Scientist: The target is a phage head completion protein from Synergistales, possibly one domain of it: MRSTTTSIGDLRSRVIISRSERTPDGMGGWSIVPLELAVLWASVRVPSFENGVIAGGEVEIRTHIVRVRQTDITMSVQINDIVTWRGFKLVVKACRPLGREWVDFDCRLEAPE

The starting binder is a nanobody: QVQLQESGGGLEQAGDSLRLSCAASGLTFSTYSMGWFRQAPGKEREFVAYIGASGSITYYTNSVKGRFTISRDNAKNTVYLQMNSLKPEDTAVYYCARERITSLSDLQNGGDYWGQGTQVTVSS

In silico complex, binder last:
């Protein structure tokens, strides 16, 4: 039995995946250019336990798992890309393909500013 | 197999308004950003504006900021460029493109699919 049985109907959350880059502003400083990578239906869940210790022994808190269909775009998502969900910013800390159908983004909730 | 077709270009006077449309066919339209670019005679193609798939993230080149508005209708697979307060400097062939954005360079250079272009001419 697959522990992650998922159908298209289970993807009920709308998420925006984005990346920020800097560009010179013409005045000796920098501007931030928001790059929207995708808008997707996703399943967003809170895992039942922390999942991740990164190199160097630090514990990296993974607060949310975002599941989307596997596409060229979702396979191009990188660590530190942002998943916006219900106005919250979820920072991608890992991308885990699940077979050929799905990919999970293990995310940390960014503190609100 | 994305196909893009621009329309709505024409001859206008300075100060006038014009709305360009870009009709797209392809199953991935709603998941990609779209951009408008323009190429004046004898010049390189330049970025004008982009809109994310959500419709909520937009970015404009400085020379059109405040005058042009990019929008999209995902139900119709169409991107629009509303051009107000036209100037002779806006004269160009306008192209829409599907953006495959992974970096700022991708945004400035456009995407992997382009339309044939529509001519906009603005007389003083």
């Amino acid at each position: 039995m697959r522990s992650t049985t998922t159908s298209i109907g289970d993807l009920r959350s709308r998420v925006i995946i984005s990346r920020s880059e800097r560009t010179p502003d013409g005045m000796g400083g920098w501007s931030i250019v928001p790059l929207e990578l995708a808008v997707l239906w996703a399943s967003v869940r809170v895992p039942s336990f922390e999942n991740g210790v990164i190199a160097g022994g630090e514990v990296e808190i993974r607060t949310h798992i975002v599941r989307v269909r596997q596409t060229d775009i979702t396979m191009s998502v990188q660590i530190n890309d942002i998943v916006t969900w219900r106005g919250f910013k979820l920072v991608v800390k890992a991308c885990r393909p699940l077979g050929r159908e799905w990919v999970d983004f293990d995310c940390r909730l960014e503190a609100p500013e | 197999q994305v196909q893009l077709q621009e329309s709505g270009g024409g001859l206008e006077q300075a100060g006038d308004s014009l709305r360009l449309s870009c009709a797209a066919s392809g199953l991935t339209f709603s998941t990609y950003s779209m951009g408008w670019f323009r190429q004046a005679p004898g010049k390189e193609r330049e970025f004008v504006a982009y809109i994310g798939a959500s419709g909520s993230i937009t970015y404009y080149t400085n020379s059109v900021k405040g005058r042009f508005t990019i929008s999209r209708d995902n139900a119709k697979n169409t991107v629009y460029l509303q051009m107000n307060s036209l100037k002779p400097e806006d004269t160009a062939v306008y192209y829409c493109a599907r953006e495959r954005i992974t970096s700022l360079s991708d945004l400035q250079n456009g995407g992997d699919y382009w339309g044939q272009g529509t001519q906009v001419t603005v007389s003083s």

How does it sit, numbering each chain sequentially?

Colleague: The structures are modelled, so read every effect on binding as a prediction rather than a measurement. The nanobody lies against the target's strands, with its Ser33, Tyr50, Ala53 and Ser54 hydrogen-bonding to target Glu36. In CDR3, Ile101 rests on target Leu35 and Leu37, while the backbones of Thr102 and Leu104 bond to target Arg19 and Glu21. This design is our first template.

Scientist: How's binding affected by Tyr59→Arg + Ile101→Asp + Leu104→Phe?

Colleague: Negatively, the prediction says. In the template, Tyr59 touches target Val33, and Leu104 lies against target Glu21, Thr23 and Val33. The variant has no reliable placement. Putting charges at 59 and 101, opposite hydrophobic side chains, is a plausible cost, though the edits can't be separated.

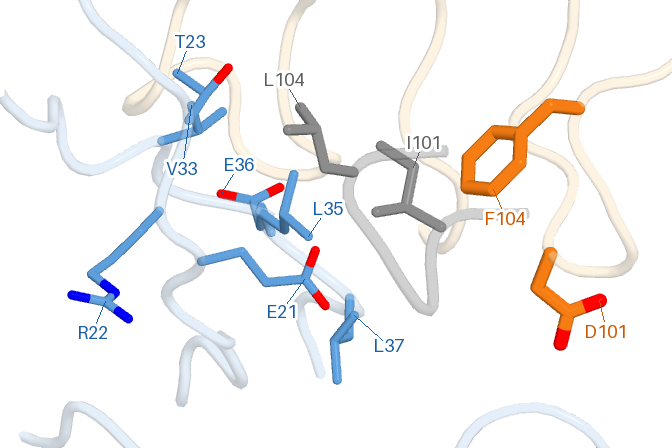
Ile101→Asp + Leu104→Phe overlaid on the template's pose, with old side chains gray, new ones orange and target residues, including Glu21, Val33 and Leu35, blue. These views use one predicted model apiece and draw its polar contacts as dashes; the description keeps to bonds found in a majority of the models.

Scientist: What's the binding outcome of Ser54→Pro + Tyr59→Phe?

Colleague: A predicted reduction. Binder Ser54 touches target Ile16 and bonds to target Glu36 through both backbone and side chain. Proline has neither an amide hydrogen nor a hydroxyl to offer, and phenylalanine removes the hydroxyl at 59. Either could matter, but the new contacts are uncertain.

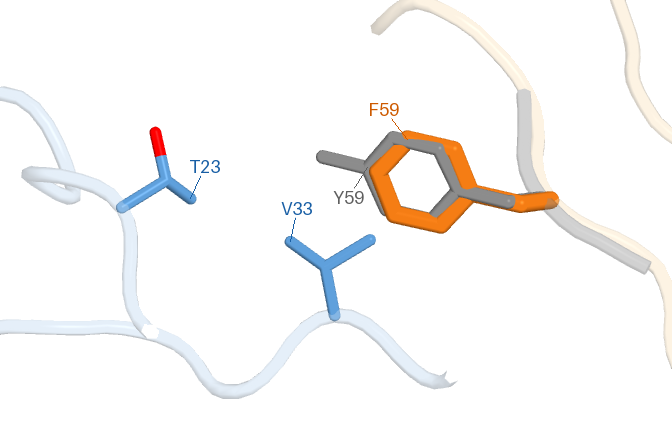
Tyr59→Phe overlaid on the template's pose, beside target Thr23 and Val33.

Scientist: Does Tyr50→Glu + Ser54→Gly + Ser103→Arg give better affinity than the template has?

Colleague: No, poorer predicted affinity, with no dependable pose. The edits remove two hydroxyls that bond to target Glu36 and introduce a negative charge nearby, which may repel it. Binder Ser103 only grazes target Glu21 and Leu35 in the template.

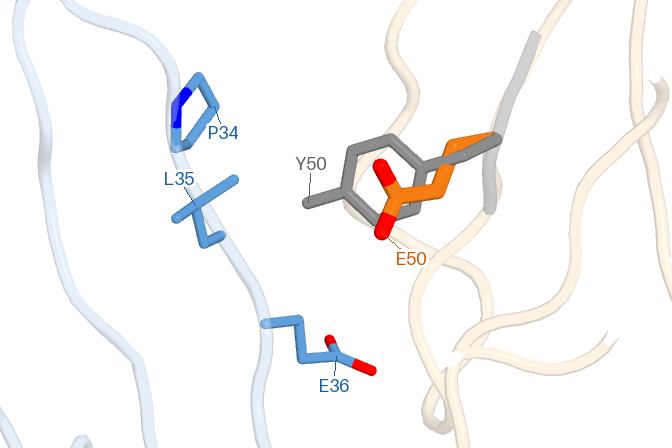
Tyr50→Glu overlaid on the template's pose, beside target Pro34, Leu35 and Glu36.

Scientist: How's binding affected by Tyr32→Trp + Gly52→Asn?

Colleague: It's expected to suffer. Binder Tyr32 leans on target Ile73, and binder Gly52 just reaches target Glu36. Both replacements are larger, so crowding is possible, but the variant can't be placed well enough to tell.

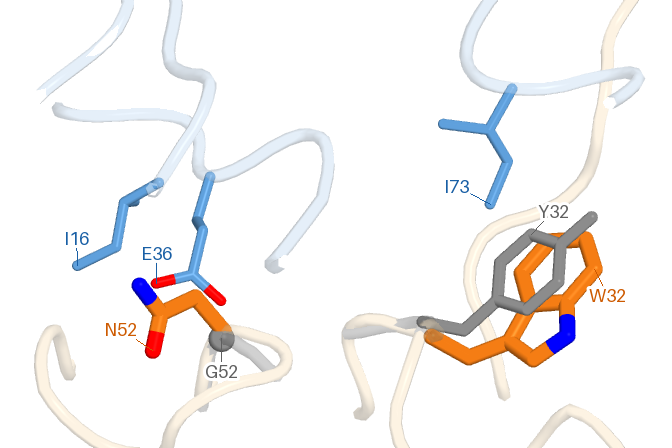
Tyr32→Trp + Gly52→Asn overlaid on the template's pose, with target Ile16, Glu36 and Ile73.

Scientist: What's the binding outcome of Ser33→Pro?

Colleague: A predicted improvement, and this becomes the template. The CDR1 serine's bond to the backbone of target Glu36 goes, and proline only brushes target Glu36 and Leu37. Elsewhere, binder Tyr50 gains packing on target Leu35 and binder Arg100 forms a salt bridge with target Asp72, while Tyr32 leaves target Ile73. Proline restricts the backbone, so it may help by positioning its neighbours.

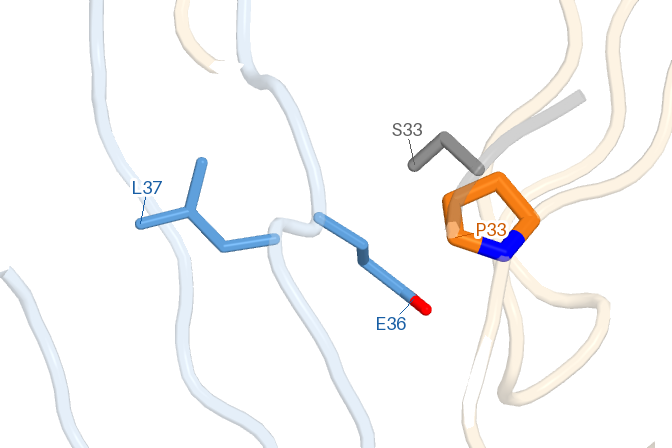
Ser33→Pro beside target Glu36 and Leu37.

Scientist: Does Arg100→Asn + Ser103→Val improve on that template's affinity?

Colleague: No, computed affinity is far poorer, and no clear pose emerges. Asparagine can't keep the salt bridge to target Asp72, and valine can't make the hydrogen bond that Ser103 now has with target Glu21. Removing both polar contacts from CDR3 may be the trouble.

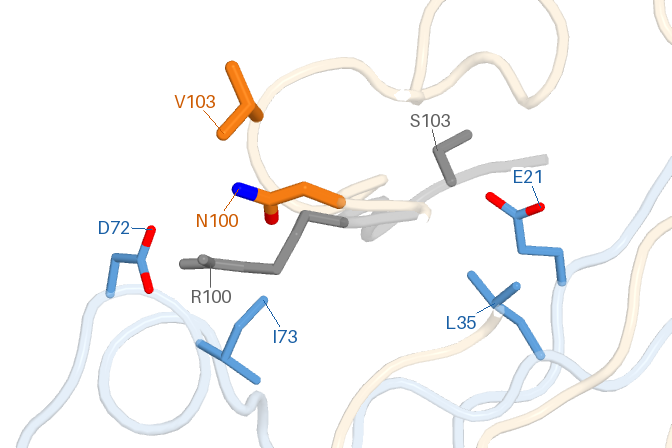
Arg100→Asn + Ser103→Val overlaid on the template's pose, with target Glu21, Leu35, Asp72 and Ile73.

Scientist: How's binding affected by Thr31→Tyr?

Colleague: It isn't, really, in the prediction, so Thr31 stays. The backbone bond to target Val39 persists, and the ring adds packing against target Arg14 and Val39. Some other packing appears, but binder Ser30 loses its bond to target Arg14 and binder Thr102 leaves target Leu37. The changes may cancel.

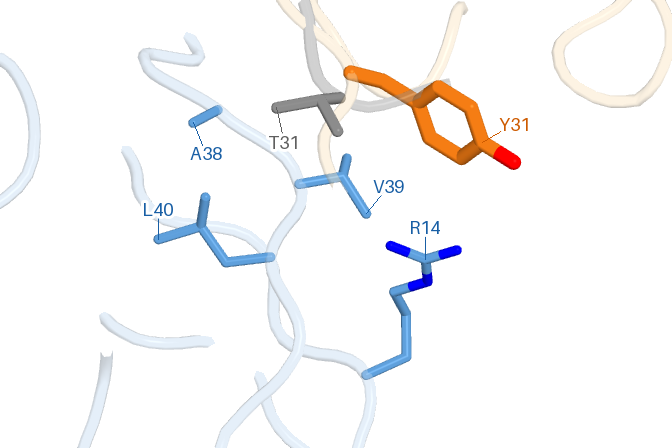
Thr31→Tyr near target Arg14, Ala38 and Val39.

Scientist: What's the binding outcome of Tyr50→Pro?

Colleague: A modelled reduction. This CDR2 tyrosine covers target Leu35 and bonds to the backbone of target Glu36, whereas proline makes no lasting contact. Binder Ile57 also loses its packing on target Pro34 and Glu36, and binder Tyr59 its bond to target Pro34. Despite some packing gained in the other loops, proline may unsettle CDR2.

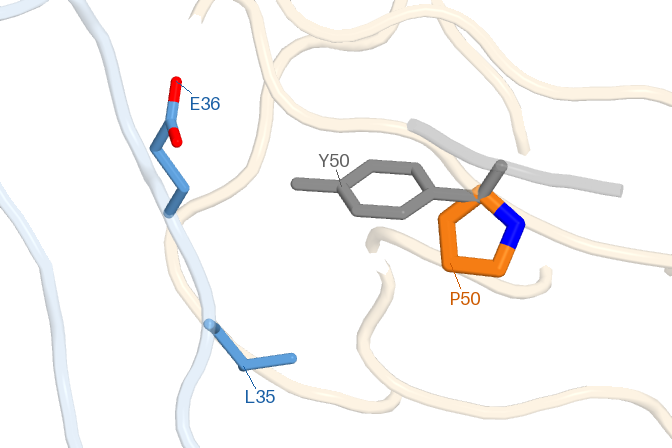
Tyr50→Pro beside target Leu35 and Glu36.

Scientist: Does Thr31→Ile + Pro33→Ala give better affinity than the template has?

Colleague: No, predicted affinity is about equal, so neither is kept. Isoleucine preserves the backbone bond to target Val39, and alanine skims target Glu36 and Leu37 as proline does. Binder Phe29 gains contacts with target Ile8 and Arg14, but losses include binder Thr102's bond to target Arg19.

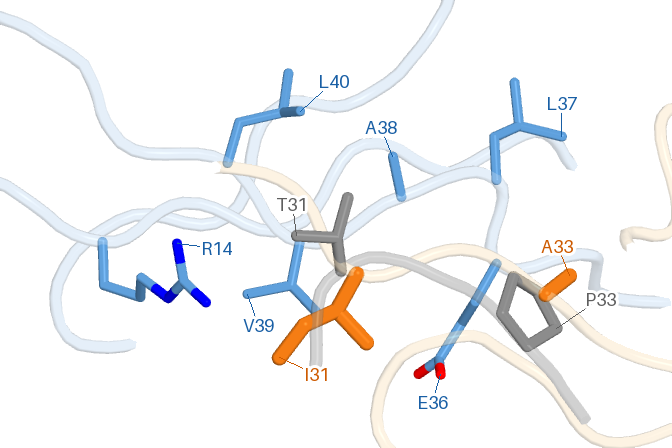
Thr31→Ile + Pro33→Ala near target Arg14, Glu36, Leu37 and Val39.

Scientist: How's binding affected by Tyr50→Gln + Ser103→Thr?

Colleague: Very negatively, by prediction. Glutamine removes the ring lying on target Leu35. Threonine retains a hydroxyl but adds a branch where serine bonds to target Glu21. Both variants with a branched residue at 103 fare very badly, suggesting limited room, but neither isolates that edit or has a trustworthy pose.

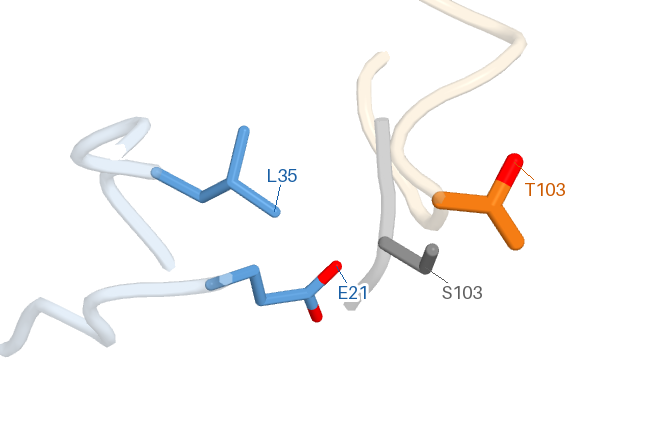
Ser103→Thr beside target Glu21 and Leu35.

Scientist: What's the binding outcome of Thr31→Ile + Ile57→Leu?

Colleague: No meaningful shift is predicted, and the template stands. Ile31 keeps the backbone bond and touches target Arg14. Leu57 retains packing on target Pro34 and Glu36 and reaches target Leu35, which binder Tyr50 stops covering. Contacts seem largely to be redistributed.

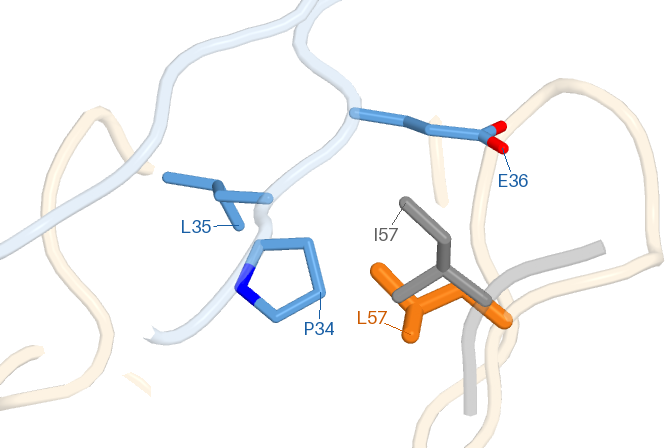
Ile57→Leu beside target Pro34, Leu35 and Glu36.

Scientist: Does Gly55→Met + Arg100→Gln raise affinity over the template's?

Colleague: No, it's computed to be about equal, so neither carries forward. Binder position 55 has no stable target contact either way. Gln100 gives up the salt bridge and only grazes target Asp72 and Ile73, which suggests that the bridge is dispensable.

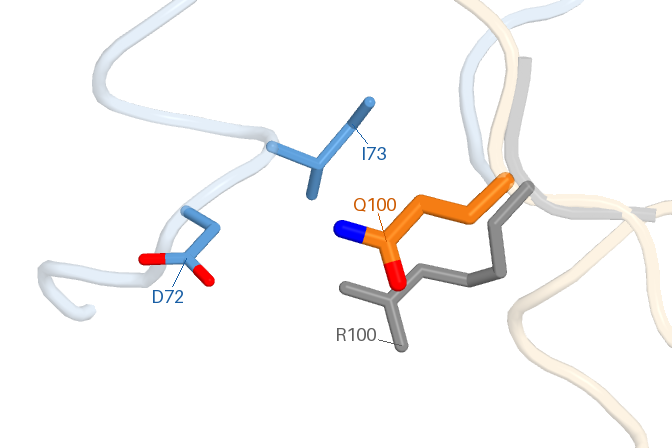
Arg100→Gln beside target Asp72 and Ile73.

Scientist: How's binding affected by Tyr50→Thr + Ile57→His?

Colleague: Positively, in the prediction, making this the template. Thr50 loses the tyrosine's contacts, but His57 stays against target Pro34 and adds a hydrogen bond to target Glu36. CDR1 gains contacts with target Arg14, Leu37 and Ile73, while CDR3 loses some, including the salt bridge. Histidine's ability to donate a bond to a carboxylate may compensate, though neither edit is tested alone.

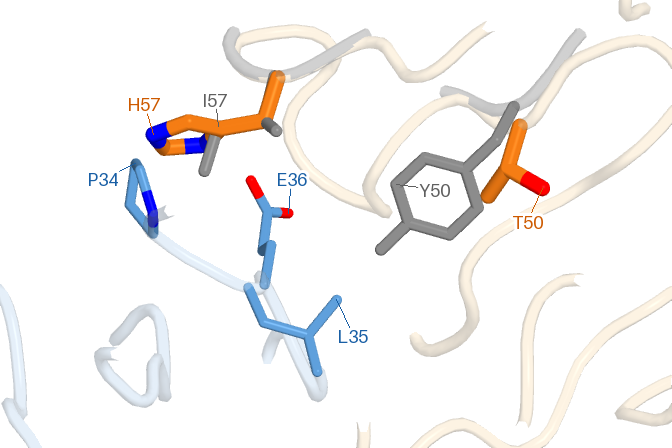
Tyr50→Thr + Ile57→His beside target Pro34, Leu35 and Glu36.

Scientist: What's the binding outcome of Ala53→Pro + Ile101→Val + Thr102→Arg?

Colleague: A predicted reduction. Pro53 trades a backbone bond to target Glu36 for packing along target Glu36 and Ala38, still touching target Val39. Val101 stays on target Leu35, and Arg102 keeps the backbone bond to target Arg19 while reaching target Ser76. Binder Pro33 slips off target Leu37, but the contacts don't clearly explain the decline.

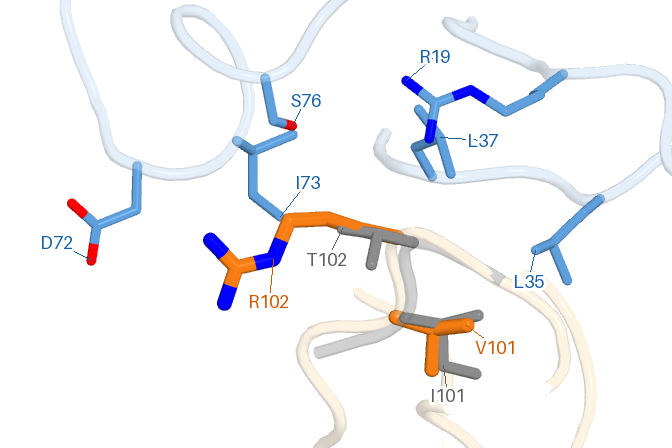
Ile101→Val + Thr102→Arg near target Arg19, Leu35, Leu37 and Ser76.

Scientist: Does Pro33→Asn + Tyr59→Asp + Ile101→Val give better affinity than the template has?

Colleague: No, much poorer modelled affinity, without a credible pose. In this template, Pro33 rests on target Leu37, Tyr59 and Ile101 both touch target Leu35, and Tyr59 bonds to the target backbone at Pro34 and Glu36. A short, negative aspartate seems ill suited to a hydrophobic stretch beside a glutamate, though the other edits may contribute.

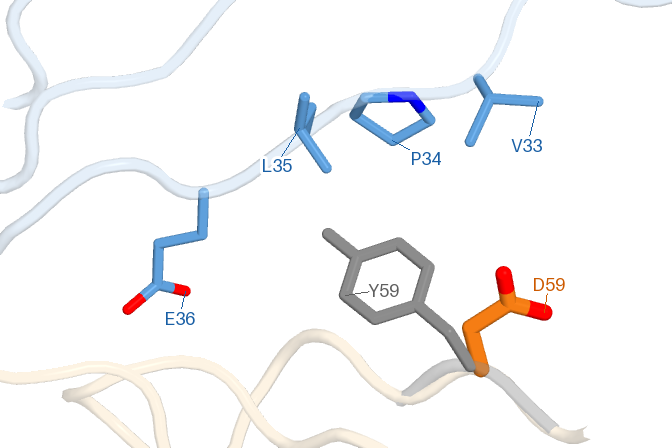
Tyr59→Asp overlaid on the template's pose, along target Val33 to Glu36.

Scientist: How's binding affected by Thr31→Tyr + Thr50→Tyr + Ala53→Pro?

Colleague: Positively, as computed, and it becomes the template. Tyr31 keeps the backbone bond to target Val39, lies against target Val39 and Trp41, and hydrogen-bonds to that tryptophan. Restored Tyr50 regains target Leu35 and the Glu36 backbone, and Pro53 fits against target Glu36, Ala38 and Val39. Binder Ser30 loses its bonds to target Arg14, and Ser54 leaves target Ile16. Tyr31 is neutral earlier and Pro53 appears in a poorer variant, so context probably matters.

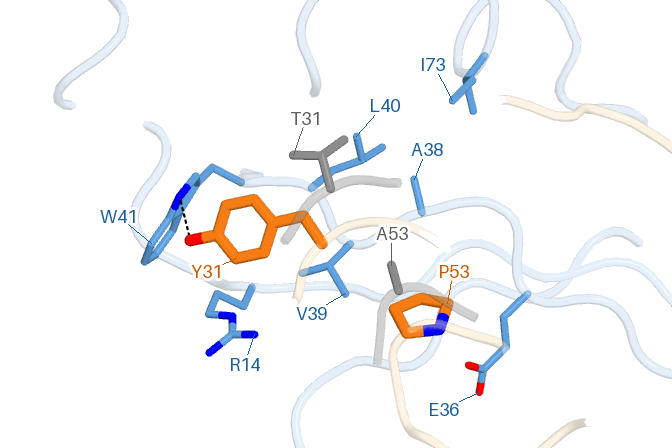
Thr31→Tyr + Ala53→Pro near target Glu36, Ala38, Val39 and Trp41.

Scientist: What's the binding outcome of His57→Val + Tyr59→Leu?

Colleague: A predicted improvement, and both are kept. Val57 drops the hydrogen bond to target Glu36 but still packs against it and target Pro34. Leu59 takes over the tyrosine's current contact with target Val33. Binder Arg100 gains target Ile73, while Leu104 leaves target Val33. Compact aliphatic side chains may suit this nonpolar stretch, although the contacts alone don't account for the gain.

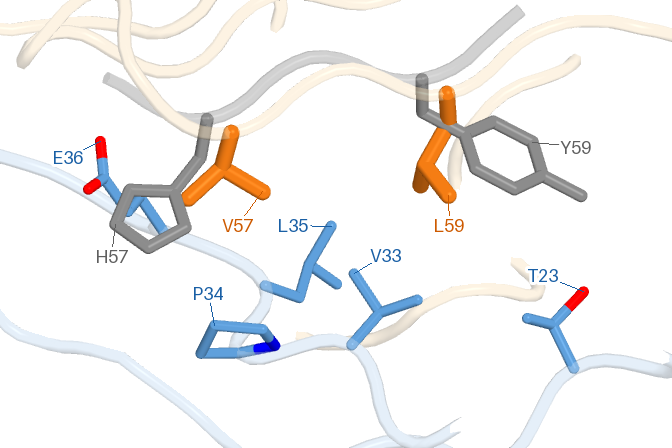
His57→Val + Tyr59→Leu near target Val33, Pro34 and Glu36.

Scientist: Which design comes out best overall?

Colleague: That one, with a confidently modelled interface and far better predicted binding than the start. It carries Thr31→Tyr + Ser33→Pro + Ala53→Pro + Ile57→Val + Tyr59→Leu: QVQLQESGGGLEQAGDSLRLSCAASGLTFSYYPMGWFRQAPGKEREFVAYIGPSGSVTLYTNSVKGRFTISRDNAKNTVYLQMNSLKPEDTAVYYCARERITSLSDLQNGGDYWGQGTQVTVSS

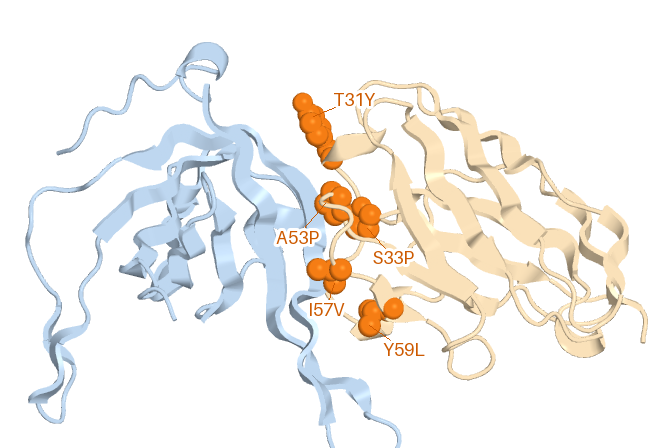
The final complex, with the target pale blue, the binder pale orange and side chains that differ from the start as orange spheres.

Scientist: So what does this target want from a binder?

Colleague: The predictions favor nonpolar packing along target Val33 to Trp41, with hydrogen bonds focused on target Glu36. Binder Ser54 and Tyr50 supply those bonds, although Thr50 works alongside His57. Around them, the favored binder has tyrosine at 31 for target Val39 and Trp41, prolines at 33 and 53, and aliphatic side chains at 57, 59 and 101. Only Pro33 shows a benefit as a lone edit.

In CDR3, the backbones of Thr102 and Leu104 hold target Arg19 and Glu21. Binder Arg100 bridges to target Asp72 again in the final design, though that seems optional. The predictions disfavor proline at binder position 50. Less certainly, since the edits come in groups, they also argue against charges at 50, 59 or 101, losing serine at 54, shortening Ile101 and branching at 103.